Designing a minibinder against a PhoU domain

Along the helices of this PhoU domain-containing protein from Accumulibacter sp., leucines, isoleucines and valines lie among acidic, basic and other polar side chains. A binder has to cover the greasy surface without stranding polar groups away from water. Here a 65-residue minibinder, two helices joined by a loop, is altered one replacement at a time. All structures and binding effects are computed rather than measured, and they may be mistaken.

Target sequence: MSEHLGKQFDRELEPVRSRILQMGGLAETQLLAAIDAFSAGNVEAMQRVIGAGKAIDEAFNAILRQLITDMTENRRATSEALDIIRIARAIERVGDHTANIAKNVIYIVSGVDVRHAGAARKETQQA

Starting binder: QLRALFANSEARAAKVLEKMSEHFEKRPDLLTPEIREEFIDIMRNFIKQLREVREKWGEELDAEQ

The predicted pose of the binder on its target:
């Protein structure tokens, strides 16, 4: 029986709250920077957008490790931890997709395909 | 406080989607229909996930009563 579901939920998951907030802030910052870079055609800014994905990945992995530990120690929190992992994974996907789109836009602006190095070359892998 | 965080995050994600849409109109040569659709799908799915978790947690509180 859940005695104080809302209050218990907040207390048991509060240590992960700051990590989620930080991860969400990183993803929001990256996405807004990507939109600005795309609008300006700024390849150097797009490259920085791609690089920002590492901090988001690190934050996701930290949240995942913490929540896995919480679930093995407290089965009552398993459903809530899975919901938090779902949100953290969704944030990580925003970062991944933003980086992939940045690579596509670099190709449009500069003709350099950073997704498939040498995509315009005819001699790739045929020799 | 996690519920408040997710509700605030949902509203912020909606504002980000609106800002993205404004930029889509500025450079259609760079933000092609395919790229726009991909951004929109990412943000819609993210907002959907936030909404579903927020509603689930609200229902669990109501069930306690």
């Amino acid at each position: 029986m859940s005695e104080h579901l809302g209050k218990q939920f907040d207390r048991e998951l509060e240590p992960v709250r700051s990590r989620i907030l930080q991860m969400g802030g990183l993803a929001e910052t990256q996405l807004l920077a990507a939109i600005d870079a795309f609008s300006a055609g700024n390849v150097e800014a797009m490259q920085r957008v791609i690089g920002a994905g590492k901090a988001i990945d690190e934050a996701f992995n930290a949240i995942l490790r913490q929540l896995i530990t919480d679930m093995t120690e407290n089965r009552r929190a398993t459903s809530e931890a899975l919901d938090i992992i779902r949100i953290a994974r969704a944030i990580e996907r925003v970062g991944d997709h933003t980086a992939n789109i940045a690579k596509n836009v670099i190709y449009i602006v500069s003709g350099v395909d950073v997704r498939h190095a040498g995509a315009a070359r005819k001699e790739t892998q045929q020799a | 406080q996690l519920r408040a965080l997710f509700a605030n995050s949902e509203a912020r994600a909606a504002k980000v989607l609106e800002k993205m849409s404004e930029h889509f109109e500025k450079r259609p040569d760079l933000l092609t229909p395919e790229i726009r659709e991909e951004f929109i799908d990412i943000m819609r799915n993210f907002i959907k996930q936030l909404r579903e978790v927020r509603e689930k947690w609200g229902e669990e509180l109501d069930a306690e009563q």

At the outset, the binder's first helix runs from target L13 to I35, its loop meets target F38 and S39, and its second helix returns past target I101, V94 and I87. Each round is compared with the running best, initially this design.

1. Q49→R, in the binder's second helix, underperforms in silico. The glutamine rests against target R86, while the arginine variant cannot be placed on the target with confidence. Repulsion between neighboring positive charges is a plausible cause, and Q49 stays.

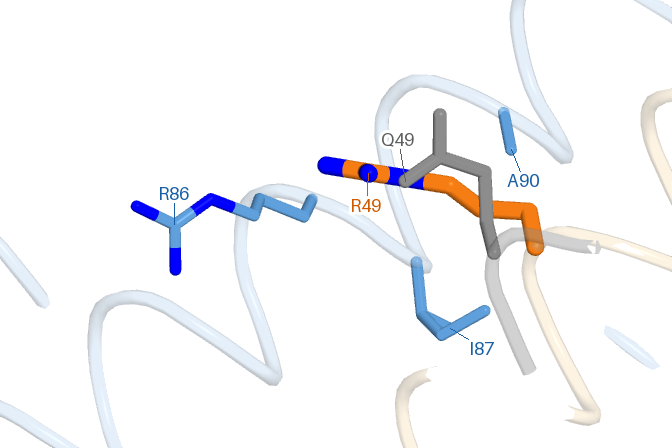
Q49→R near target R86, I87 and A90, with the old side chain gray, the new one orange and target residues blue. Only one of the repeated predictions is pictured each time, with dashes for its possible hydrogen bonds; a bond that most other predictions lack is treated as absent in the text.

2. In the loop, L30→F is predicted to be strongly deleterious. The leucine lies against target F38, and with phenylalanine the model finds no reliable binding arrangement. A broad, rigid ring may not fit where the branched leucine does.

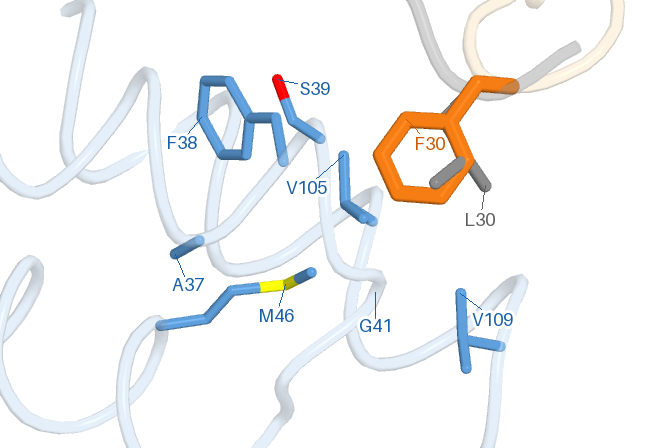
L30→F near target F38, S39, V105 and V109.

3. F46→Y, in the second helix, is computed to be favorable. Both rings cover target A90, I91 and V94, and no hydrogen bond appears for the hydroxyl. Elsewhere, binder R12 settles against target E28, and binder L30 reaches target V105 and I108. The gain may come from a subtle reseating, since the local contacts do not explain it. Y46 joins the running best.

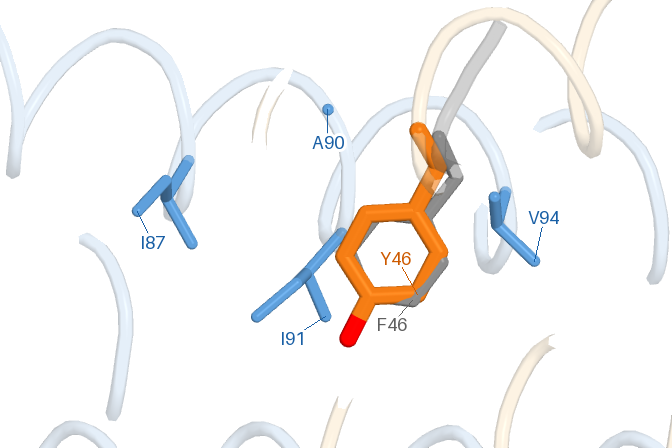
F46→Y beside target I87, A90, I91 and V94.

4. D41→K reverses a charge in the second helix and is predicted to be neutral. Neither side chain keeps a steady contact with the target, which probably explains the tolerance. Binder L30 slips off target I108 with no evident cost, and D41 remains.

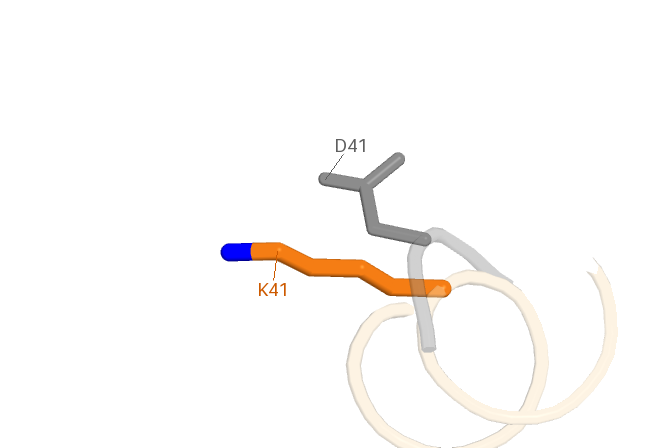
D41→K, with no target residue close enough to draw.

5. With R27→D in the loop, the design is less likely to bind, by the model. The arginine only brushes target F38, S39 and G41 in the running best. With aspartate, the binder sits differently and this position grazes target I108 instead. A long side chain may help position the loop, though such faint contacts make that uncertain.

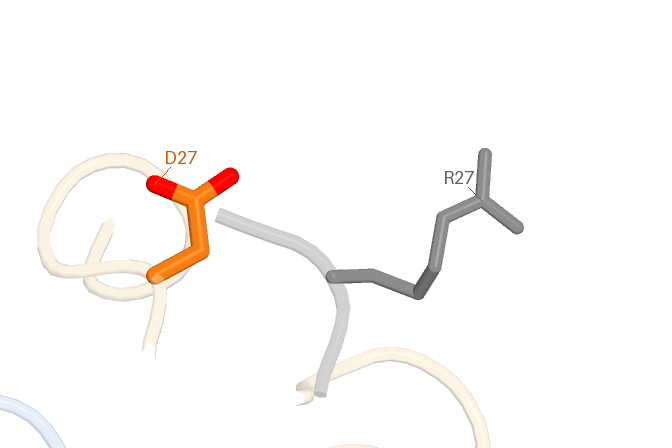
R27→D, with the earlier binder overlaid on the variant's pose and no target residue close enough to draw.

6. Q1→M, at the binder's N-terminus, makes no appreciable difference in silico. Glutamine skims target R17, and methionine skims target D10. Nearby contacts shuffle, with binder L5 taking over from L2 against target R17. The added hydrophobic side chain seems to find little to bury itself against, and it is not kept.

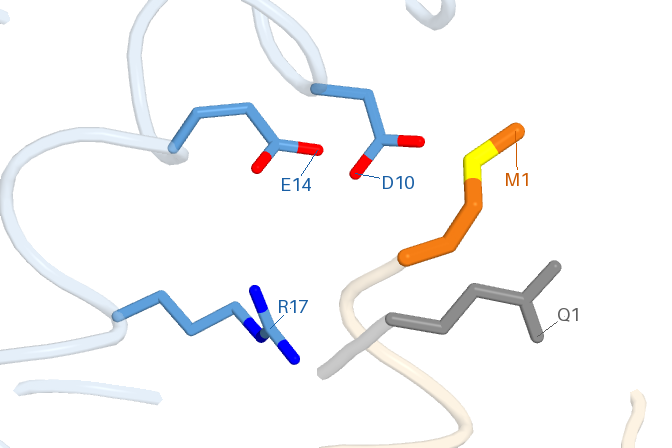
Q1→M near target D10, E14 and R17.

7. I42→A, in the second helix, outperforms the running best by a wide margin in silico. Alanine touches target V94 and H97, just as isoleucine does. Farther away, binder M20 gains target A34, and binder H23 and F24 gain target F38, while binder L30 lets go of target V105 and I108. The likely reading is that isoleucine props the proteins apart and a methyl group lets the binder settle. A42 is carried forward alongside Y46.

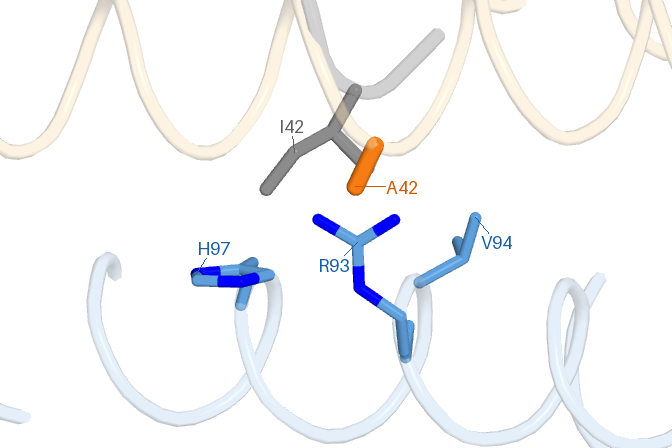
I42→A facing target R93, V94 and H97.

8. The loop replacement L30→Q is expected to hurt badly. Leucine still leans on target F38 in the running best, but the glutamine variant has no trustworthy placement. With both a polar amide and an aromatic ring faring poorly, this spot appears to need hydrophobic character and a particular shape together.

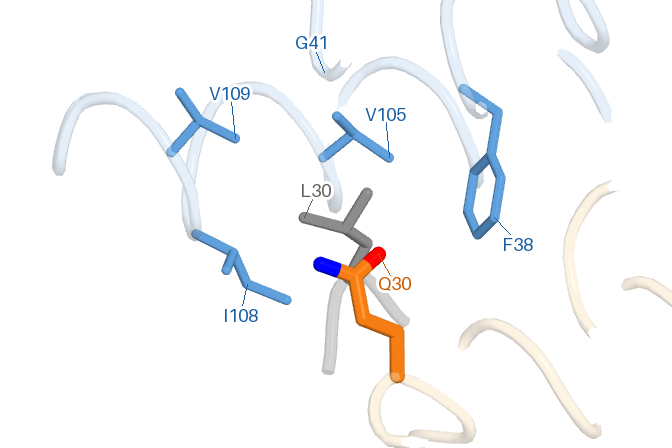
L30→Q near target F38, V105, I108 and V109, with the variant overlaid on the earlier design's pose.

9. H23→A, in the first helix, is computed to be neutral. Histidine meets target I35 and F38, whereas alanine keeps only F38. Binder R27 gains a hydrogen bond to the backbone of target S39, and the backbone bond to target N104 passes from binder T32 to L30. Such adjustments may offset the lost ring. The running best keeps H23.

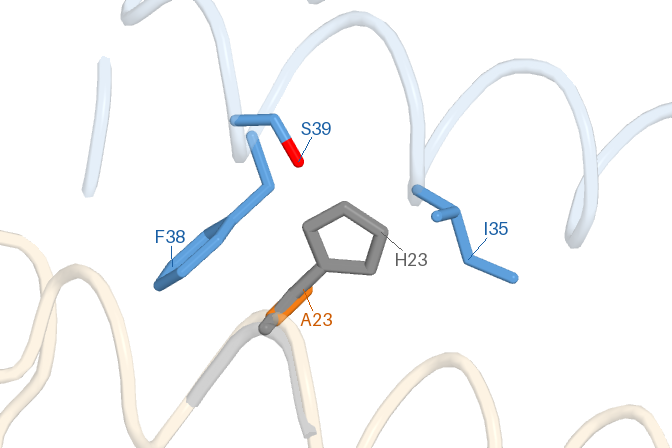
H23→A beside target I35, F38 and S39.

10. R27→A, in the loop, is computed to be highly unfavorable. Arginine now lies against target F38, and alanine makes no lasting contact. The first helix also loses contacts with target A34, I35 and I101. As with aspartate, a short side chain seems unable to hold this end of the binder in place, although reach and positive charge cannot be separated as causes.

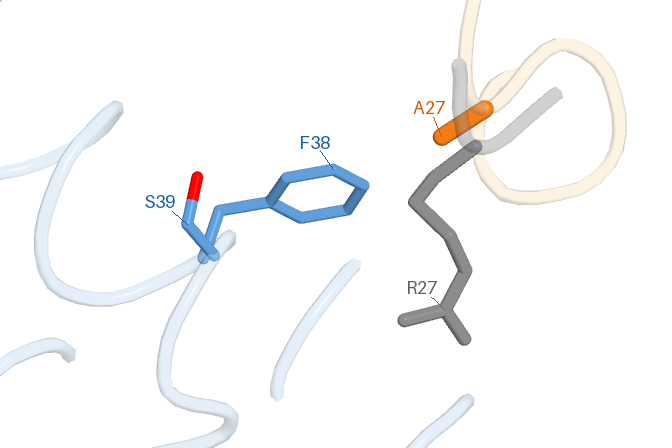
R27→A near target F38 and S39.

11. The model makes F39→Q, in the second helix, less likely to bind. Phenylalanine spans target L31, H97, T98 and I101. Glutamine keeps H97 and I101 and hydrogen-bonds to both the side chain and backbone of T98, but gives up target L31. Those bonds apparently do not repay the loss of a buried ring and the cost of taking an amide out of water.

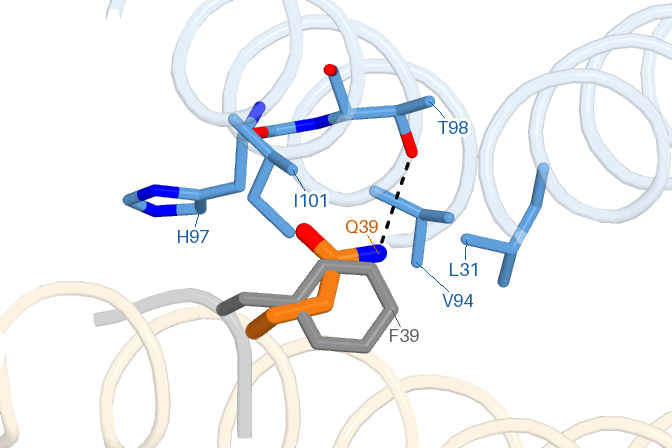
F39→Q among target L31, V94, H97, T98 and I101.

12. Early in the first helix, L5→F is expected neither to help nor to hurt. Leucine contacts target I20 and L21, while phenylalanine contacts only L21, and binder L2 loses target L13. This patch seems to accept either hydrophobic side chain without rewarding extra size, so the binder keeps L5.

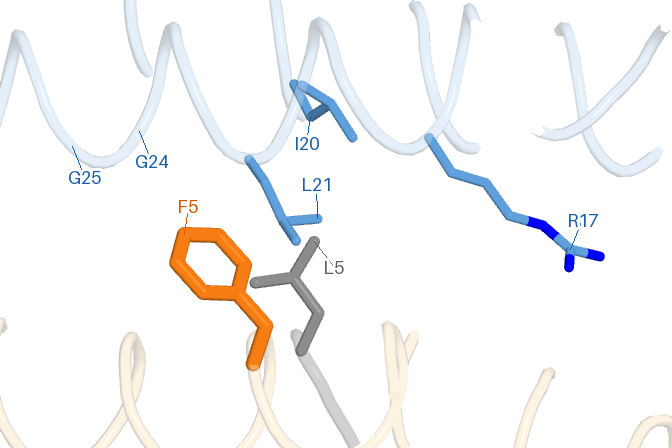
L5→F near target R17, I20 and L21.

13. Y46→H, in the second helix, is predicted to be deleterious. Histidine reaches the same target residues as tyrosine: A90, I91 and V94. Its smaller, more polar ring probably covers this nonpolar patch less well. Of the rings tried here, tyrosine may best combine a broad hydrophobic face with a tip that tolerates water.

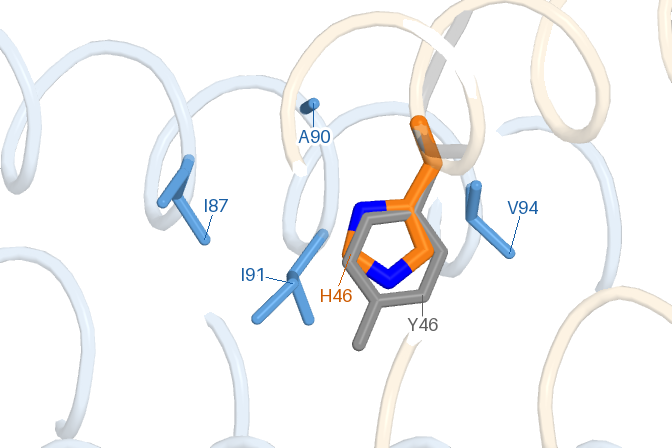
Y46→H beside target I87, A90, I91 and V94.

14. L31→I, in the binder's loop, performs about as well as the running best in silico. Leucine touches target F38, I101 and N104, but isoleucine retains only F38, and the backbone hydrogen bond from binder T32 to target N104 disappears. Keeping an aliphatic group against F38 may be enough. The replacement is not adopted.

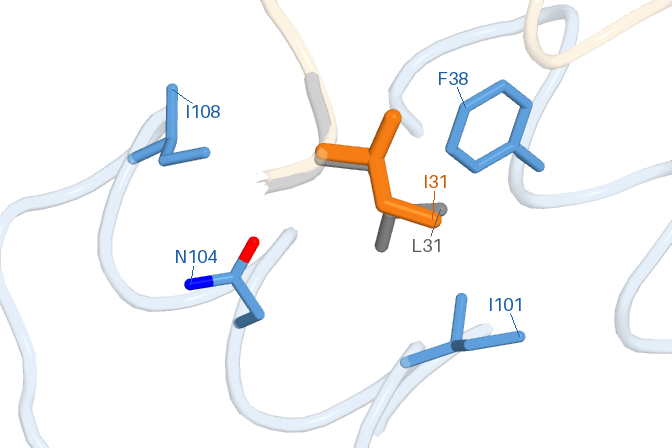
Binder L31→I near target F38, I101, N104 and I108.

15. E64→S, at the far end of the second helix, is predicted to be neutral. Glutamate rests against target S2 and L5, while the shorter serine has no stable partner. These peripheral contacts seem to contribute little, and E64 stays.

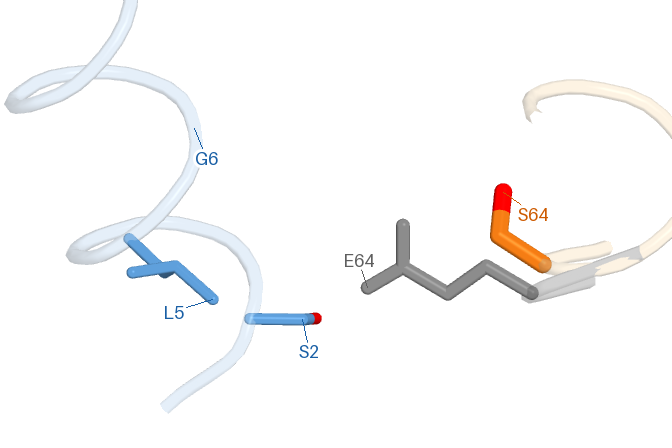
E64→S near target S2, L5 and G6.

16. At the same position, E64→F leaves the design about as likely to bind, by the model. Phenylalanine also fails to keep glutamate's contacts with target S2 and L5. Acidic, small and aromatic side chains all fare alike, suggesting that this helix end does little to hold the complex together.

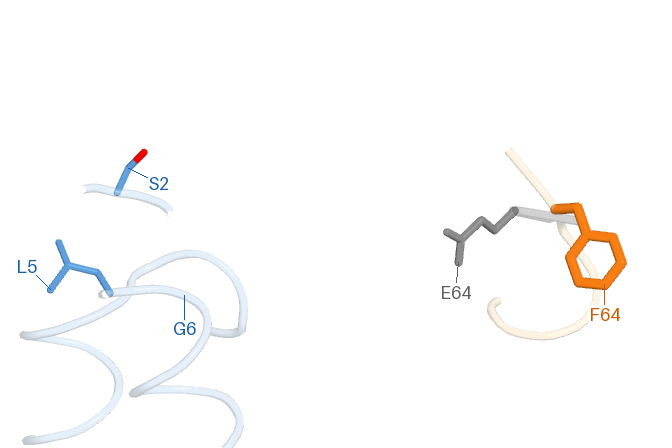
E64→F near target S2, L5 and G6.

17. M20→F, in the first helix, is computed to be neither favorable nor unfavorable. Both side chains contact target A34 and I35, but the ring trades target I101 for target L31. Binder H23 also gains a hydrogen bond to target S39. This looks like an even exchange of hydrophobic surface, and M20 remains.

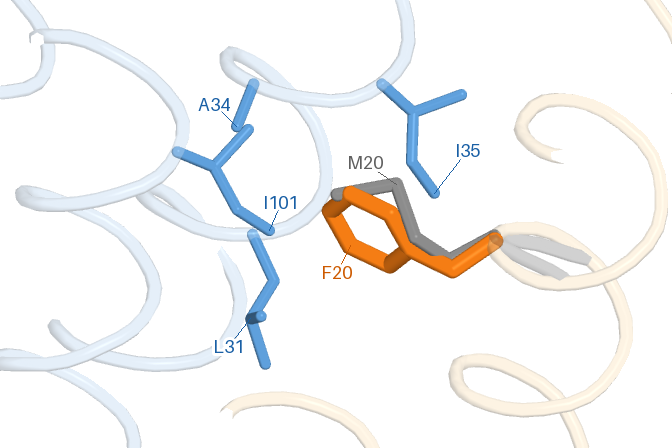
M20→F among target L31, A34, I35 and I101.

18. F24→E, near the end of the first helix, underperforms severely in silico. Phenylalanine nestles against target F38 and I101, whereas the glutamate variant yields no dependable model of the complex. A carboxylate would be costly to bury between these nonpolar residues, and losing the ring may also loosen the binder's own fold.

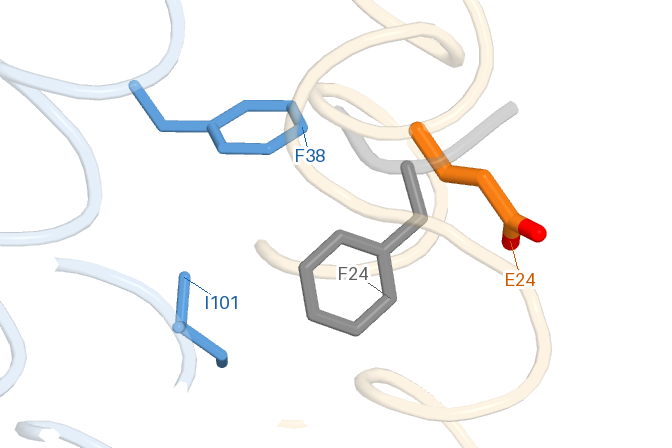
F24→E near target F38 and I101, with the variant overlaid on the earlier design's pose.

19. For K19→H, in the first helix, the predicted effect is neutral. Lysine lies along target I35, which histidine only grazes, and binder H23 picks up a hydrogen bond to target S39. The lysine's contact appears dispensable, but the replacement offers no advantage and is left out.

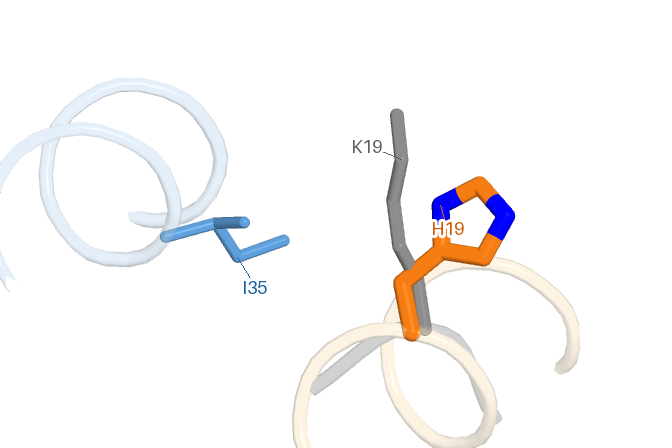
K19→H beside target I35.

The best design overall is the one from round 7, carrying I42→A/F46→Y. It far outperforms the start in silico, and its interface is modelled with confidence.

Final binder: QLRALFANSEARAAKVLEKMSEHFEKRPDLLTPEIREEFIDAMRNYIKQLREVREKWGEELDAEQ

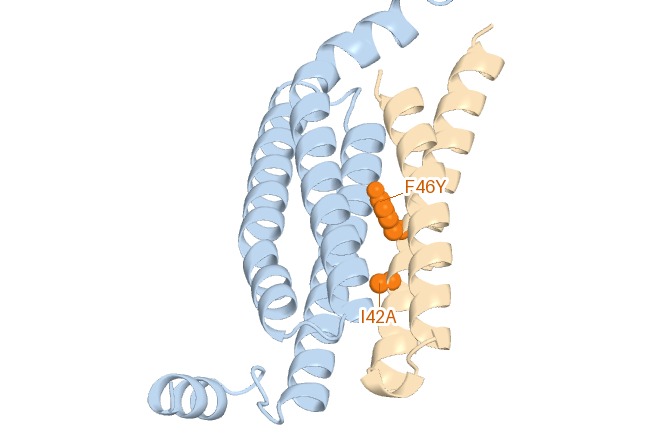
The final complex, with the target pale blue, the binder pale orange and the replaced side chains A42 and Y46 as orange spheres.

The predictions favor a binder that fits closely around target F38 and I101 and continues along the neighboring helical surface. Around F38, they favor an aromatic ring at binder position 24, a long arginine at 27 and leucine at 30. Binder position 39 prefers phenylalanine to a hydrogen-bonding amide. Opposite target V94 and H97, position 42 does best small, while position 46 does best with tyrosine over target A90, I91 and V94.

Binder positions 5, 20 and 31 accept the other hydrophobic side chains tried, and 1, 19, 23, 41 and 64 show no preference among those sampled. Binder W57 and K56 engage target D83 through a hydrogen bond and a salt bridge, respectively, but neither is varied, so their importance is untested.

The predictions argue against added charge or polarity at binder positions 24, 30 and 39, a ring at 30, short side chains at 27, isoleucine's bulk at 42, histidine at 46, and arginine at 49 beside target R86.